# Antibody Fv design against a HicA family toxin

The target is a HicA family addiction module toxin from the Terrabacteria group.

Target sequence: MRLAKAARVLAALERDGWIEVRRRGSHRILVKADVQRVFAYHDTVDLGRSKLVRVAKDFGYSLAELRRMV

Starting Fv, numbered sequentially along each chain: VH: EVQLVESGGGVVQPGRSLRLSCAASGFTINNYSMHWVRQAPGKGPEWVAVILRNVNFKHSADSVKGRFTISRDNSFNTLYLQMNSLGPEDTAVYYCAREDGGESPDGDTLALDFWGQGTLVTVSS VL: QSVLTQPPSVSGAPGQRVTISCTGSSSHFGDDSSLHWYQQLPGRAPKLLIFDYNKRPSGVPDRFSGSKSGTSASLAITGLQTEDEAYYYCQSQDIISFDSVFGGGTKVTVL

The two are predicted to dock like this:
């Protein structure tokens, strides 16, 4: 099972049009069009399969889509 | 120097519409989340609406939702508040305010660090 | 009735210490909130005084300080001066929902 760094996942979301509009602690508030979502991981955290599934669901991707973006 | 100047207030009859403007200078308005805050005579401030920096995402207080719309025009560096279906409860001084993004390593402060002088809206029959 | 409760007024003589409370529900004082204090002089717009519970912007004297305890925040003014006579408001802002609320305000009177 391959881990992904939170910073790389965040960068992938930003490449796909999510824009950070607020930052506080581990919370990054991202907006794409009229949709707002929270990315709640520190930059140095490694994300395994279950956390990647949660991020994909929160942001409206399949796990396969998210993995290809990272 | 940062400056915010509101205009467009006045006396209107209930049910009418009014558009407020807030001209910003000394900073690029799109780089900051911007707010409208109102203050009825003898009362404390009431938050009205925000438009977020860099995006066209808006959020407003339940008391004005569906009636008031915040917007900005980046080419004129100006914030707007469109107010429809005005009632006596909307009588207030309306301020625009800038949300500080901060330079803190821990993130944004979110405080309203600059305010305009306000424009008075009176809804009267 | 305000979501954030402040006493309507406090008073003190010059040189004294006064405190102003701001109380509300746990959601207004949690990790996903920020809380700020504003000073409003008569006929003027509010001005940021304290941000994020206890931090002072540049130019605000150190006799103004803030603190948090549970679902309560407090603004303290030490060495009270006549120019401190004003209204003081707390504000809680939700970082995630973007909702914001103000307290009803406290008039500080210098005797």
């Amino acid at each position: 099972m391959r881990l992904a760094k939170a910073a790389r996942v965040l960068a992938a979301l930003e490449r796909d049009g999510w824009i950070e509009v607020r930052r506080r602690g581990s919370h990054r508030i991202l907006v794409k069009a009229d949709v707002q979502r929270v990315f709640a991981y520190h930059d140095t955290v490694d994300l395994g399969r279950s956390k990647l599934v949660r991020v994909a669901k929160d942001f409206g991707y399949s796990l396969a889509e998210l993995r290809r973006m990272v | 120097e940062v400056q915010l100047v509101e205009s467009g207030g006045g006396v209107v009859q209930p049910g009418r519409s009014l558009r407020l403007s807030c001209a910003a200078s000394g900073f690029t308005i799109n780089n900051y989340s911007m707010h409208w805050v109102r203050q009825a005579p003898g009362k404390g401030p009431e938050w009205v609406a925000v438009i977020l920096r860099n995006v066209n995402f808006k959020h407003s207080a339940d008391s004005v939702k569906g009636r008031f719309t915040i917007s900005r025009d980046n080419s004129f560096n100006t914030l707007y508040l469109q107010m429809n279906s005005l009632g006596p409860e909307d009588t207030a001084v309306y301020y625009c305010a800038r949300e500080d993004g901060g330079e803190s390593p821990d993130g944004d402060t979110l405080a309203l660090d600059f305010w305009g002088q306000g424009t008075l809206v009176t809804v009267s029959s | 009735q305000s979501v954030l409760t402040q006493p309507p007024s406090v008073s003190g003589a010059p040189g004294q210490r006064v405190t102003i409370s701001c109380t509300g529900s746990s959601s207004h004082f949690g990790d996903d909130s920020s809380l700020h204090w504003y000073q409003q002089l008569p006929g003027r717009a509010p001005k940021l005084l304290i941000f994020d519970y206890n931090k002072r912007p540049s130019g605000v004297p150190d006799r103004f300080s803030g603190s948090k305890s549970g679902t309560s925040a407090s603004l303290a003014i030490t060495g009270l001066q006549t120019e401190d006579e004003a209204y003081y408001y707390c504000q809680s802002q939700d970082i995630i929902s973007f909702d914001s609320v103000f307290g009803g305000g406290t008039k500080v009177t210098v005797l």

All structures and outcomes here are model predictions, not laboratory measurements.

## Candidate 1

Problem: Would methionine in place of heavy-chain Val55, with glutamate in place of heavy-chain Asp108, tighten or loosen the predicted grip on the target?

Solution: Loosen it sharply, so the starting design remains the running best. Val55 in CDR-H2 rests against target Ile19, Val21 and Val31, while Asp108 in CDR-H3 hydrogen-bonds with target Arg23 and Arg24. The candidate cannot be placed reliably. Either longer side chain might disturb a close fit.

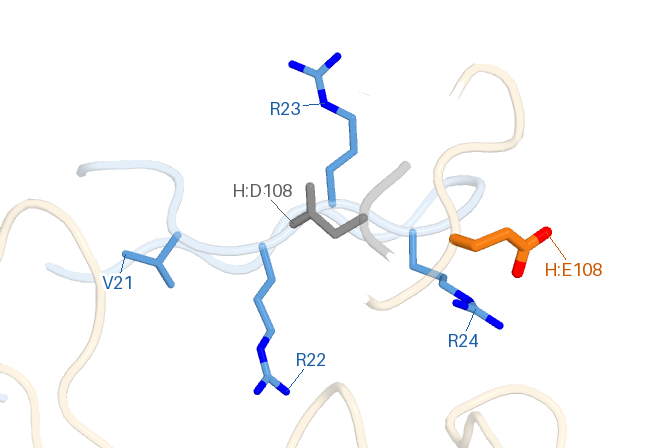
Glutamate (orange) in place of heavy-chain Asp108 (gray), overlaid on the earlier pose, with target Val21 and Arg22 to Arg24 (blue). These views use one predicted model apiece and draw its polar contacts as dashes; only those that persist from model to model count as bonds in the text.

## Candidate 2

Problem: Suppose valine were introduced in place of heavy-chain Thr109. What would happen to predicted binding?

Solution: Probably little change, and the running best stands. Both residues only graze target Arg24 from CDR-H3, so the threonine hydroxyl seems dispensable.

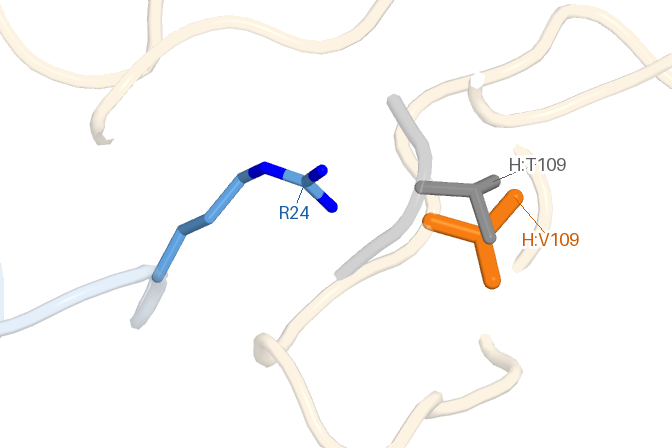
Valine in place of heavy-chain Thr109, with target Arg24.

## Candidate 3

Problem: True or false: relative to the running best, valine in place of light-chain Ile95 is predicted to favor binding.

Solution: False; predicted binding is about the same, and isoleucine stays. Both CDR-L3 residues hydrogen-bond through their backbone to target Arg22 and lie against Arg24. Valine adds side-chain contact with target Arg22 and Ile29, to no evident benefit.

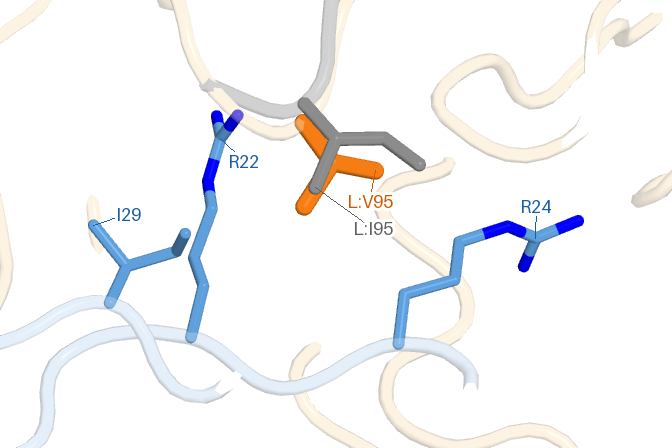
Valine in place of light-chain Ile95, with target Arg22, Arg24 and Ile29.

## Candidate 4

Problem: Would tyrosine in place of heavy-chain Leu52, with histidine in place of light-chain Asp94, tighten or loosen the modelled grip?

Solution: Tighten it, and this becomes the running best. In CDR-H2, leucine touches target Val21, whereas tyrosine also covers Val31 and hydrogen-bonds to Gln36. A ring tipped with a hydroxyl suits such a nonpolar patch with a polar edge. In CDR-L3, His94 loses the backbone hydrogen bond to target Arg22, while light-chain Ser97 gains one. Tyrosine plausibly helps, but the two changes share the result.

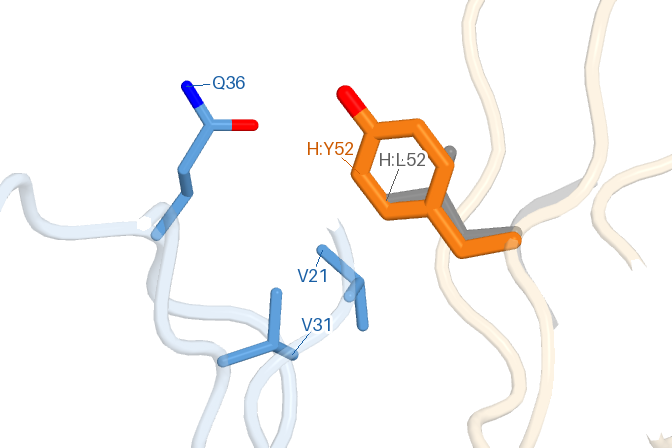
Tyrosine in place of heavy-chain Leu52, with target Val21, Val31 and Gln36.

## Candidate 5

Problem: Suppose the light chain carried valine in place of Ile95 and serine in place of Phe98. What would happen to predicted binding?

Solution: Probably very little, and neither change is kept. Valine retains the backbone bond to target Arg22 but loses touch with Arg23 and His27. Serine gives up phenylalanine's contact with target Gln36. New contacts, including a backbone bond between light-chain Asp31 and target Gly25, may compensate.

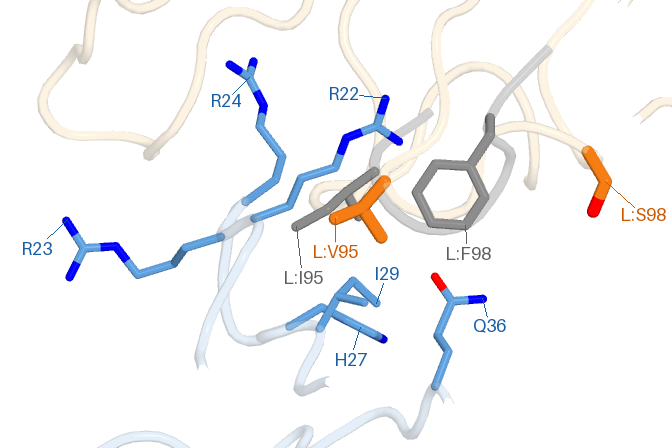
Valine and serine in place of light-chain Ile95 and Phe98, with target Arg22 to Arg24, His27, Ile29 and Gln36.

## Candidate 6

Problem: True or false: glutamate in place of light-chain Ser33 is predicted to favor binding over the running best.

Solution: False; binding is expected to be unaffected, and serine stays. This CDR-L1 position bonds to target Arg24 through its backbone either way. The added negative charge forms no salt bridge, despite the nearby arginine.

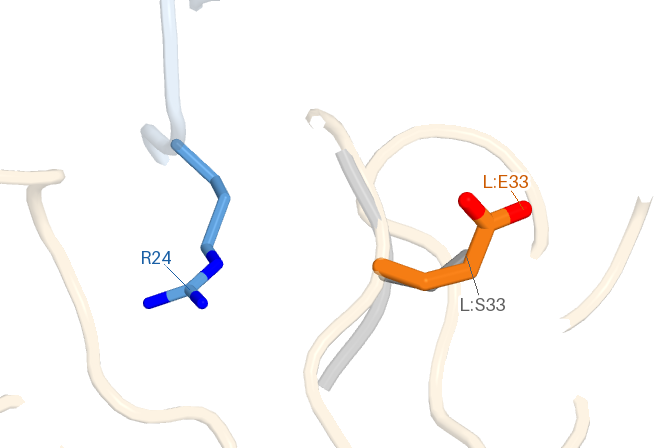
Glutamate in place of light-chain Ser33, with target Arg24.

## Candidate 7

Problem: Would glycine in place of heavy-chain Tyr52 tighten or loosen the computed grip?

Solution: Loosen it, so tyrosine stays. Glycine has no side chain to cover target Val21 and Val31 or bond to Gln36, and it makes no lasting contact. This lone change suggests that the tyrosine side chain supports the interface.

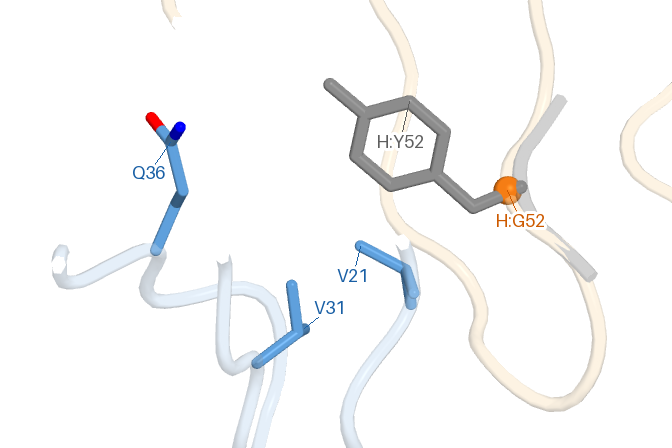
Glycine in place of heavy-chain Tyr52, with target Val21, Val31 and Gln36.

## Candidate 8

Problem: Suppose glycine were introduced in place of heavy-chain Asp106. How would predicted binding respond?

Solution: Hardly at all, and the running best stands. This CDR-H3 aspartate only brushes target Arg24 and Gly25. Glycine makes a backbone-to-backbone hydrogen bond with Gly25, as aspartate does in the starting design, so the side chain appears to contribute little.

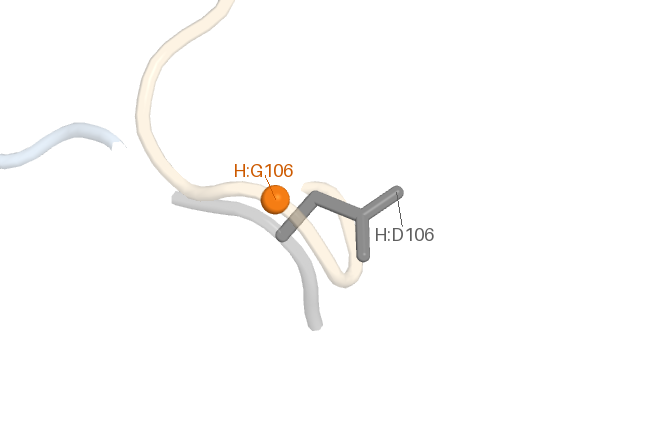
Glycine in place of heavy-chain Asp106, with no target residue close enough to draw.

## Candidate 9

Problem: True or false: relative to the running best, lysine in place of heavy-chain Phe57 is predicted to favor binding.

Solution: True, and this is the new running best. Phenylalanine in CDR-H2 leans on target Val31, Asp34 and Gln36 but cannot pair with a charge. Lysine keeps contact with Val31 and Gln36, forms a salt bridge with Asp34 and hydrogen-bonds to its backbone. A hydrocarbon stem with a positive tip probably matches this spot better. Heavy-chain Asn54 also gains a bond to the backbone of target Glu20.

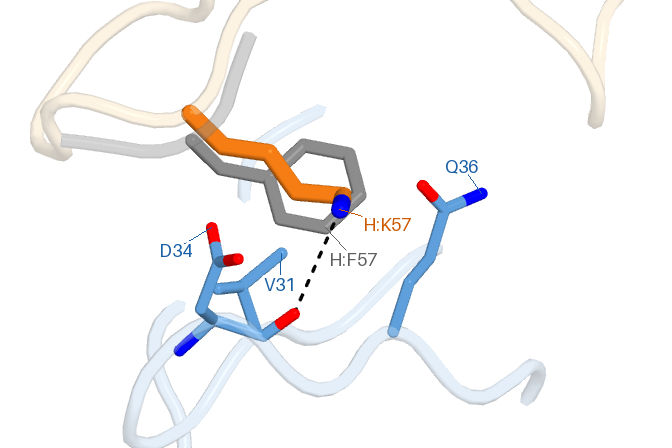
Lysine in place of heavy-chain Phe57, with target Val31, Asp34 and Gln36.

## Candidate 10

Problem: Would asparagine in place of heavy-chain Tyr52, with glutamine in place of light-chain Phe98, tighten or loosen the predicted grip?

Solution: Loosen it greatly, and neither change is kept. Both new amides hydrogen-bond to target Arg22, but asparagine no longer reaches Val31 or Gln36. Heavy-chain Lys57 also loses its bonds to target Asp34. The new hydrogen bonds apparently cannot repay these losses, though the blame cannot be divided between the changes.

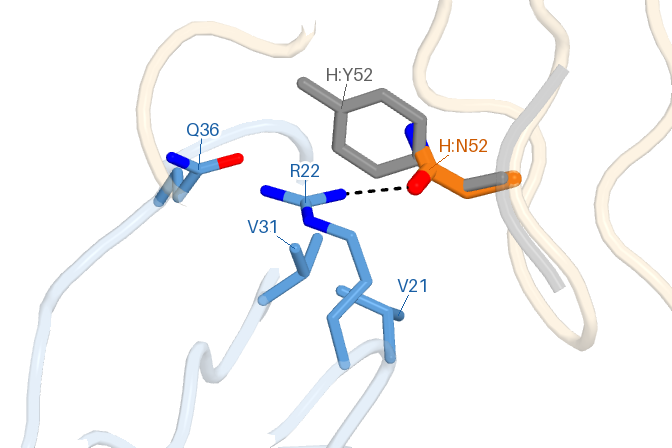
Asparagine in place of heavy-chain Tyr52, with target Val21, Arg22, Val31 and Gln36.

## Candidate 11

Problem: Suppose the heavy chain carried asparagine in place of Lys57 and tryptophan in place of Leu110. What would happen to predicted binding?

Solution: It would probably weaken severely, so the running best stands. Short, neutral asparagine bonds to the backbone of target Ala33 but gives up Val31, Gln36 and the Asp34 salt bridge. In CDR-H3, tryptophan touches target Arg22 and Arg24 just as leucine does. The lost charge pair is a likely cause, although tryptophan's bulk may contribute.

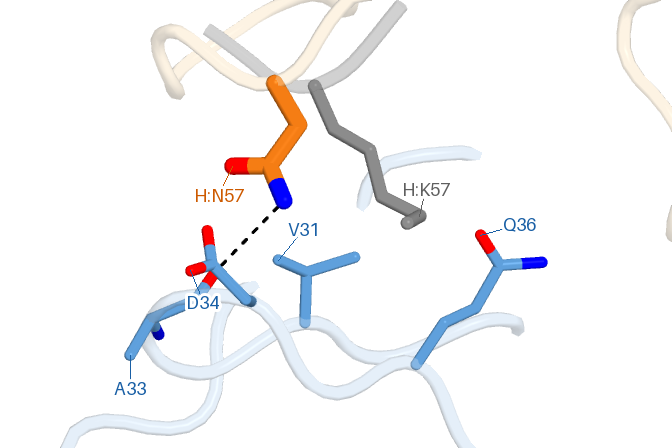
Asparagine in place of heavy-chain Lys57, with target Val31, Ala33, Asp34 and Gln36.

## Candidate 12

Problem: True or false: threonine in place of heavy-chain Arg53, with isoleucine in place of heavy-chain Val55, is predicted to favor binding.

Solution: False; the pair is predicted to disfavor binding strongly and is dropped. Arg53 in CDR-H2 forms a salt bridge with target Glu20 and bonds to the backbone of Val21, whereas threonine merely touches Val21. Neighboring Asn54 loses its bond to target Glu20 too. Isoleucine keeps valine's nonpolar partners, so losing arginine is the likelier cause, though it is not tested alone.

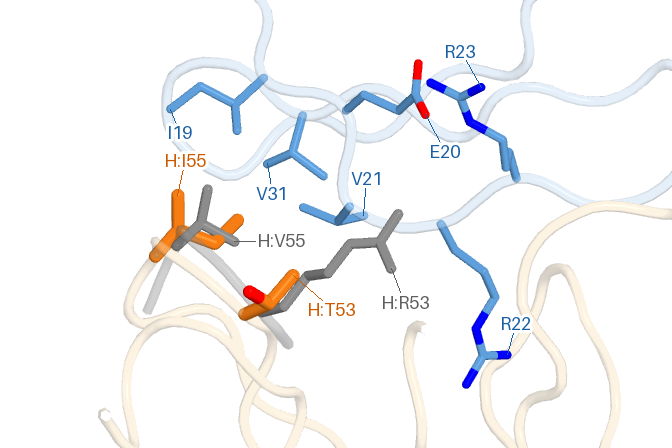
Threonine and isoleucine in place of heavy-chain Arg53 and Val55, with target Ile19 to Arg23 and Val31.

## Candidate 13

Problem: Would asparagine in place of heavy-chain Tyr52, with glycine in place of light-chain Ser34, tighten or loosen the modelled grip?

Solution: Loosen it, and the running best stands. Asparagine keeps target Val21 but again misses Val31 and Gln36. In CDR-L1, serine and glycine alike only skim target Arg24. Together with candidate 7, this points to the loss of tyrosine as the probable cause.

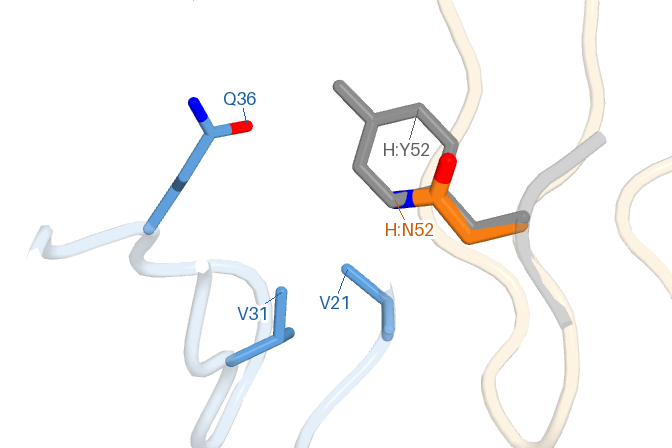
Asparagine in place of heavy-chain Tyr52, with target Val21, Val31 and Gln36.

## Candidate 14

Problem: Suppose leucine were introduced in place of light-chain Ile95. What would happen to predicted binding?

Solution: It would likely improve, and this becomes the running best. The backbone bond to target Arg22 remains, while side-chain contact spreads from Arg24 to include Arg22, His27 and Ile29. Leucine branches farther from the backbone than isoleucine or valine and may fit this surface better. Contacts alone do not settle the reason, since isoleucine reaches these residues in an earlier design.

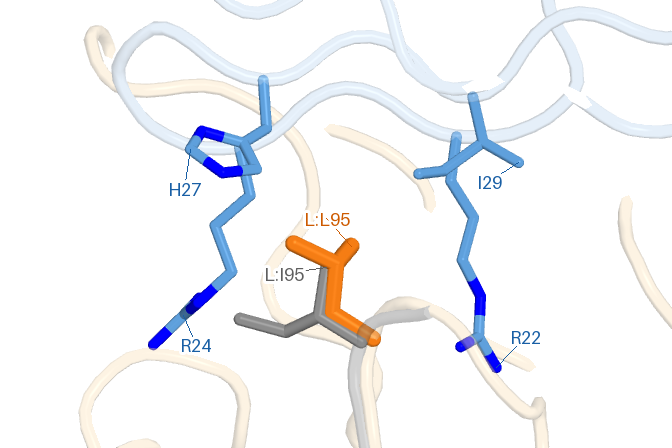
Leucine in place of light-chain Ile95, with target Arg22, Arg24, His27 and Ile29.

## Candidate 15

Problem: True or false: relative to the running best, leucine in place of heavy-chain Glu99 is predicted to favor binding.

Solution: False; it is expected to disfavor binding heavily, so glutamate stays. Glu99 in CDR-H3 forms a salt bridge with target Arg22, which nonpolar leucine cannot do, and the modelled complex no longer settles into a dependable arrangement. That charge pair appears to be an anchor.

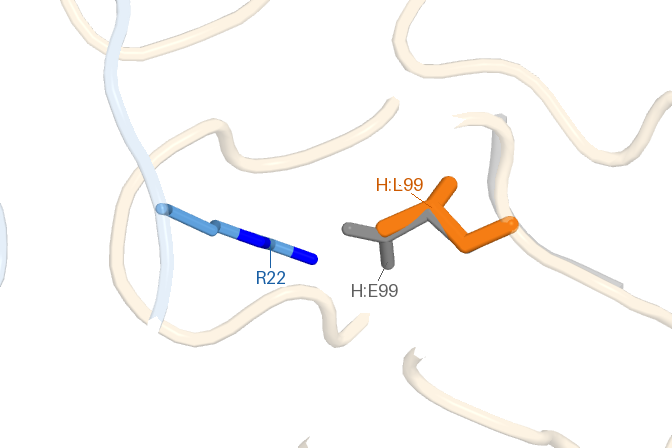
Leucine in place of heavy-chain Glu99, overlaid on the earlier pose, with target Arg22.

## Candidate 16

Problem: Would tyrosine in place of heavy-chain Lys57, with glutamate in place of heavy-chain Leu110, tighten or loosen the predicted grip?

Solution: Loosen it drastically, and neither change is kept. Tyrosine cannot supply lysine's salt bridge to target Asp34, and glutamate puts a charge where leucine lies against target Arg22 and Arg24. The candidate's position on the target is uncertain, so new contacts offer no explanation. Phenylalanine at 57 allows a defined complex earlier, which suggests that losing lysine is not the whole story.

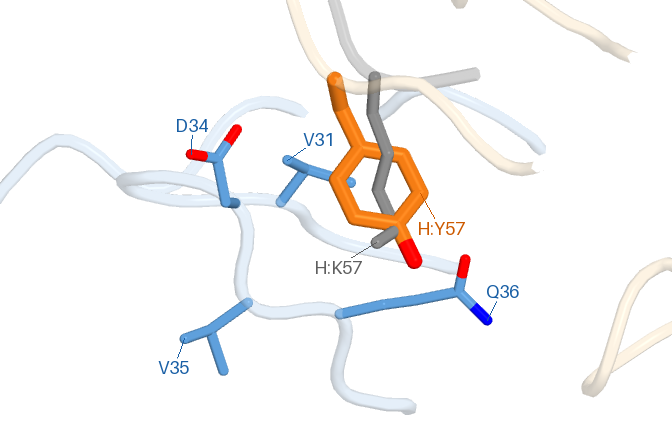
Tyrosine in place of heavy-chain Lys57, with target Val31, Asp34, Val35 and Gln36.

## Candidate 17

Problem: Suppose serine were introduced in place of light-chain Asp32. What would happen to predicted binding?

Solution: Probably little change, and aspartate stays. From CDR-L1 it makes only glancing contact with target His27, and serine makes none that persists, so there seems little to lose.

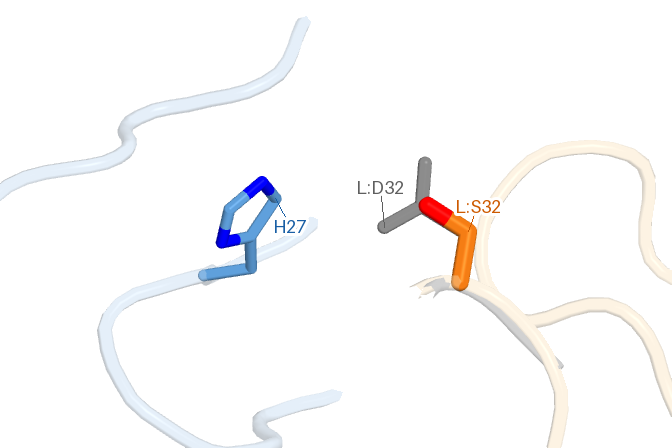
Serine in place of light-chain Asp32, with target His27.

## The overall best design

Candidate 14 is the overall best and is predicted to bind far better than the start, with a confidently modelled interface. It carries forward heavy-chain Tyr52 and Lys57 and light-chain His94 and Leu95.

Final sequence: VH: EVQLVESGGGVVQPGRSLRLSCAASGFTINNYSMHWVRQAPGKGPEWVAVIYRNVNKKHSADSVKGRFTISRDNSFNTLYLQMNSLGPEDTAVYYCAREDGGESPDGDTLALDFWGQGTLVTVSS VL: QSVLTQPPSVSGAPGQRVTISCTGSSSHFGDDSSLHWYQQLPGRAPKLLIFDYNKRPSGVPDRFSGSKSGTSASLAITGLQTEDEAYYYCQSQHLISFDSVFGGGTKVTVL

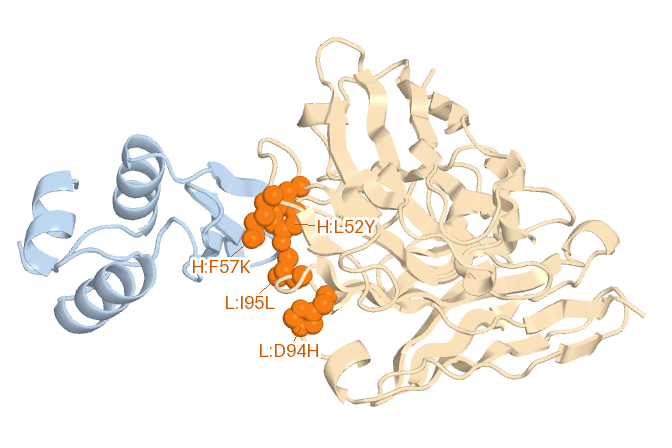
The final complex, target pale blue and binder pale orange, with side chains that differ from the start as orange spheres.

## What this target wants from a binder

The predictions favor charges matched to specific partners along the target's strands and an adjoining loop. Heavy-chain position 99 needs an acid for target Arg22, and lysine at 57 suits target Asp34. Heavy-chain Arg53, paired with target Glu20, also looks worth keeping. Light-chain Asp52 pairs with target Arg24, and heavy-chain Asp108 bonds along Arg23 and Arg24, though neither is tested alone.

Nonpolar shape matters too. The predictions favor tyrosine at heavy-chain 52, covering target Val21 and Val31 and bonding to Gln36, beside the compact Val55. At light-chain 95 they favor leucine over isoleucine, while valine brings no gain. Heavy-chain Leu110 lies against target Arg22 and Arg24, and both candidates that replace it fare much worse, though each also loses Lys57.

The predictions argue against removing the charges at heavy-chain 53, 57 and 99, shrinking Tyr52, or lengthening positions 55 and 108 together. The changes tried at heavy-chain 106 and 109 and light-chain 32 and 33, where side chains scarcely engage the target, make little predicted difference.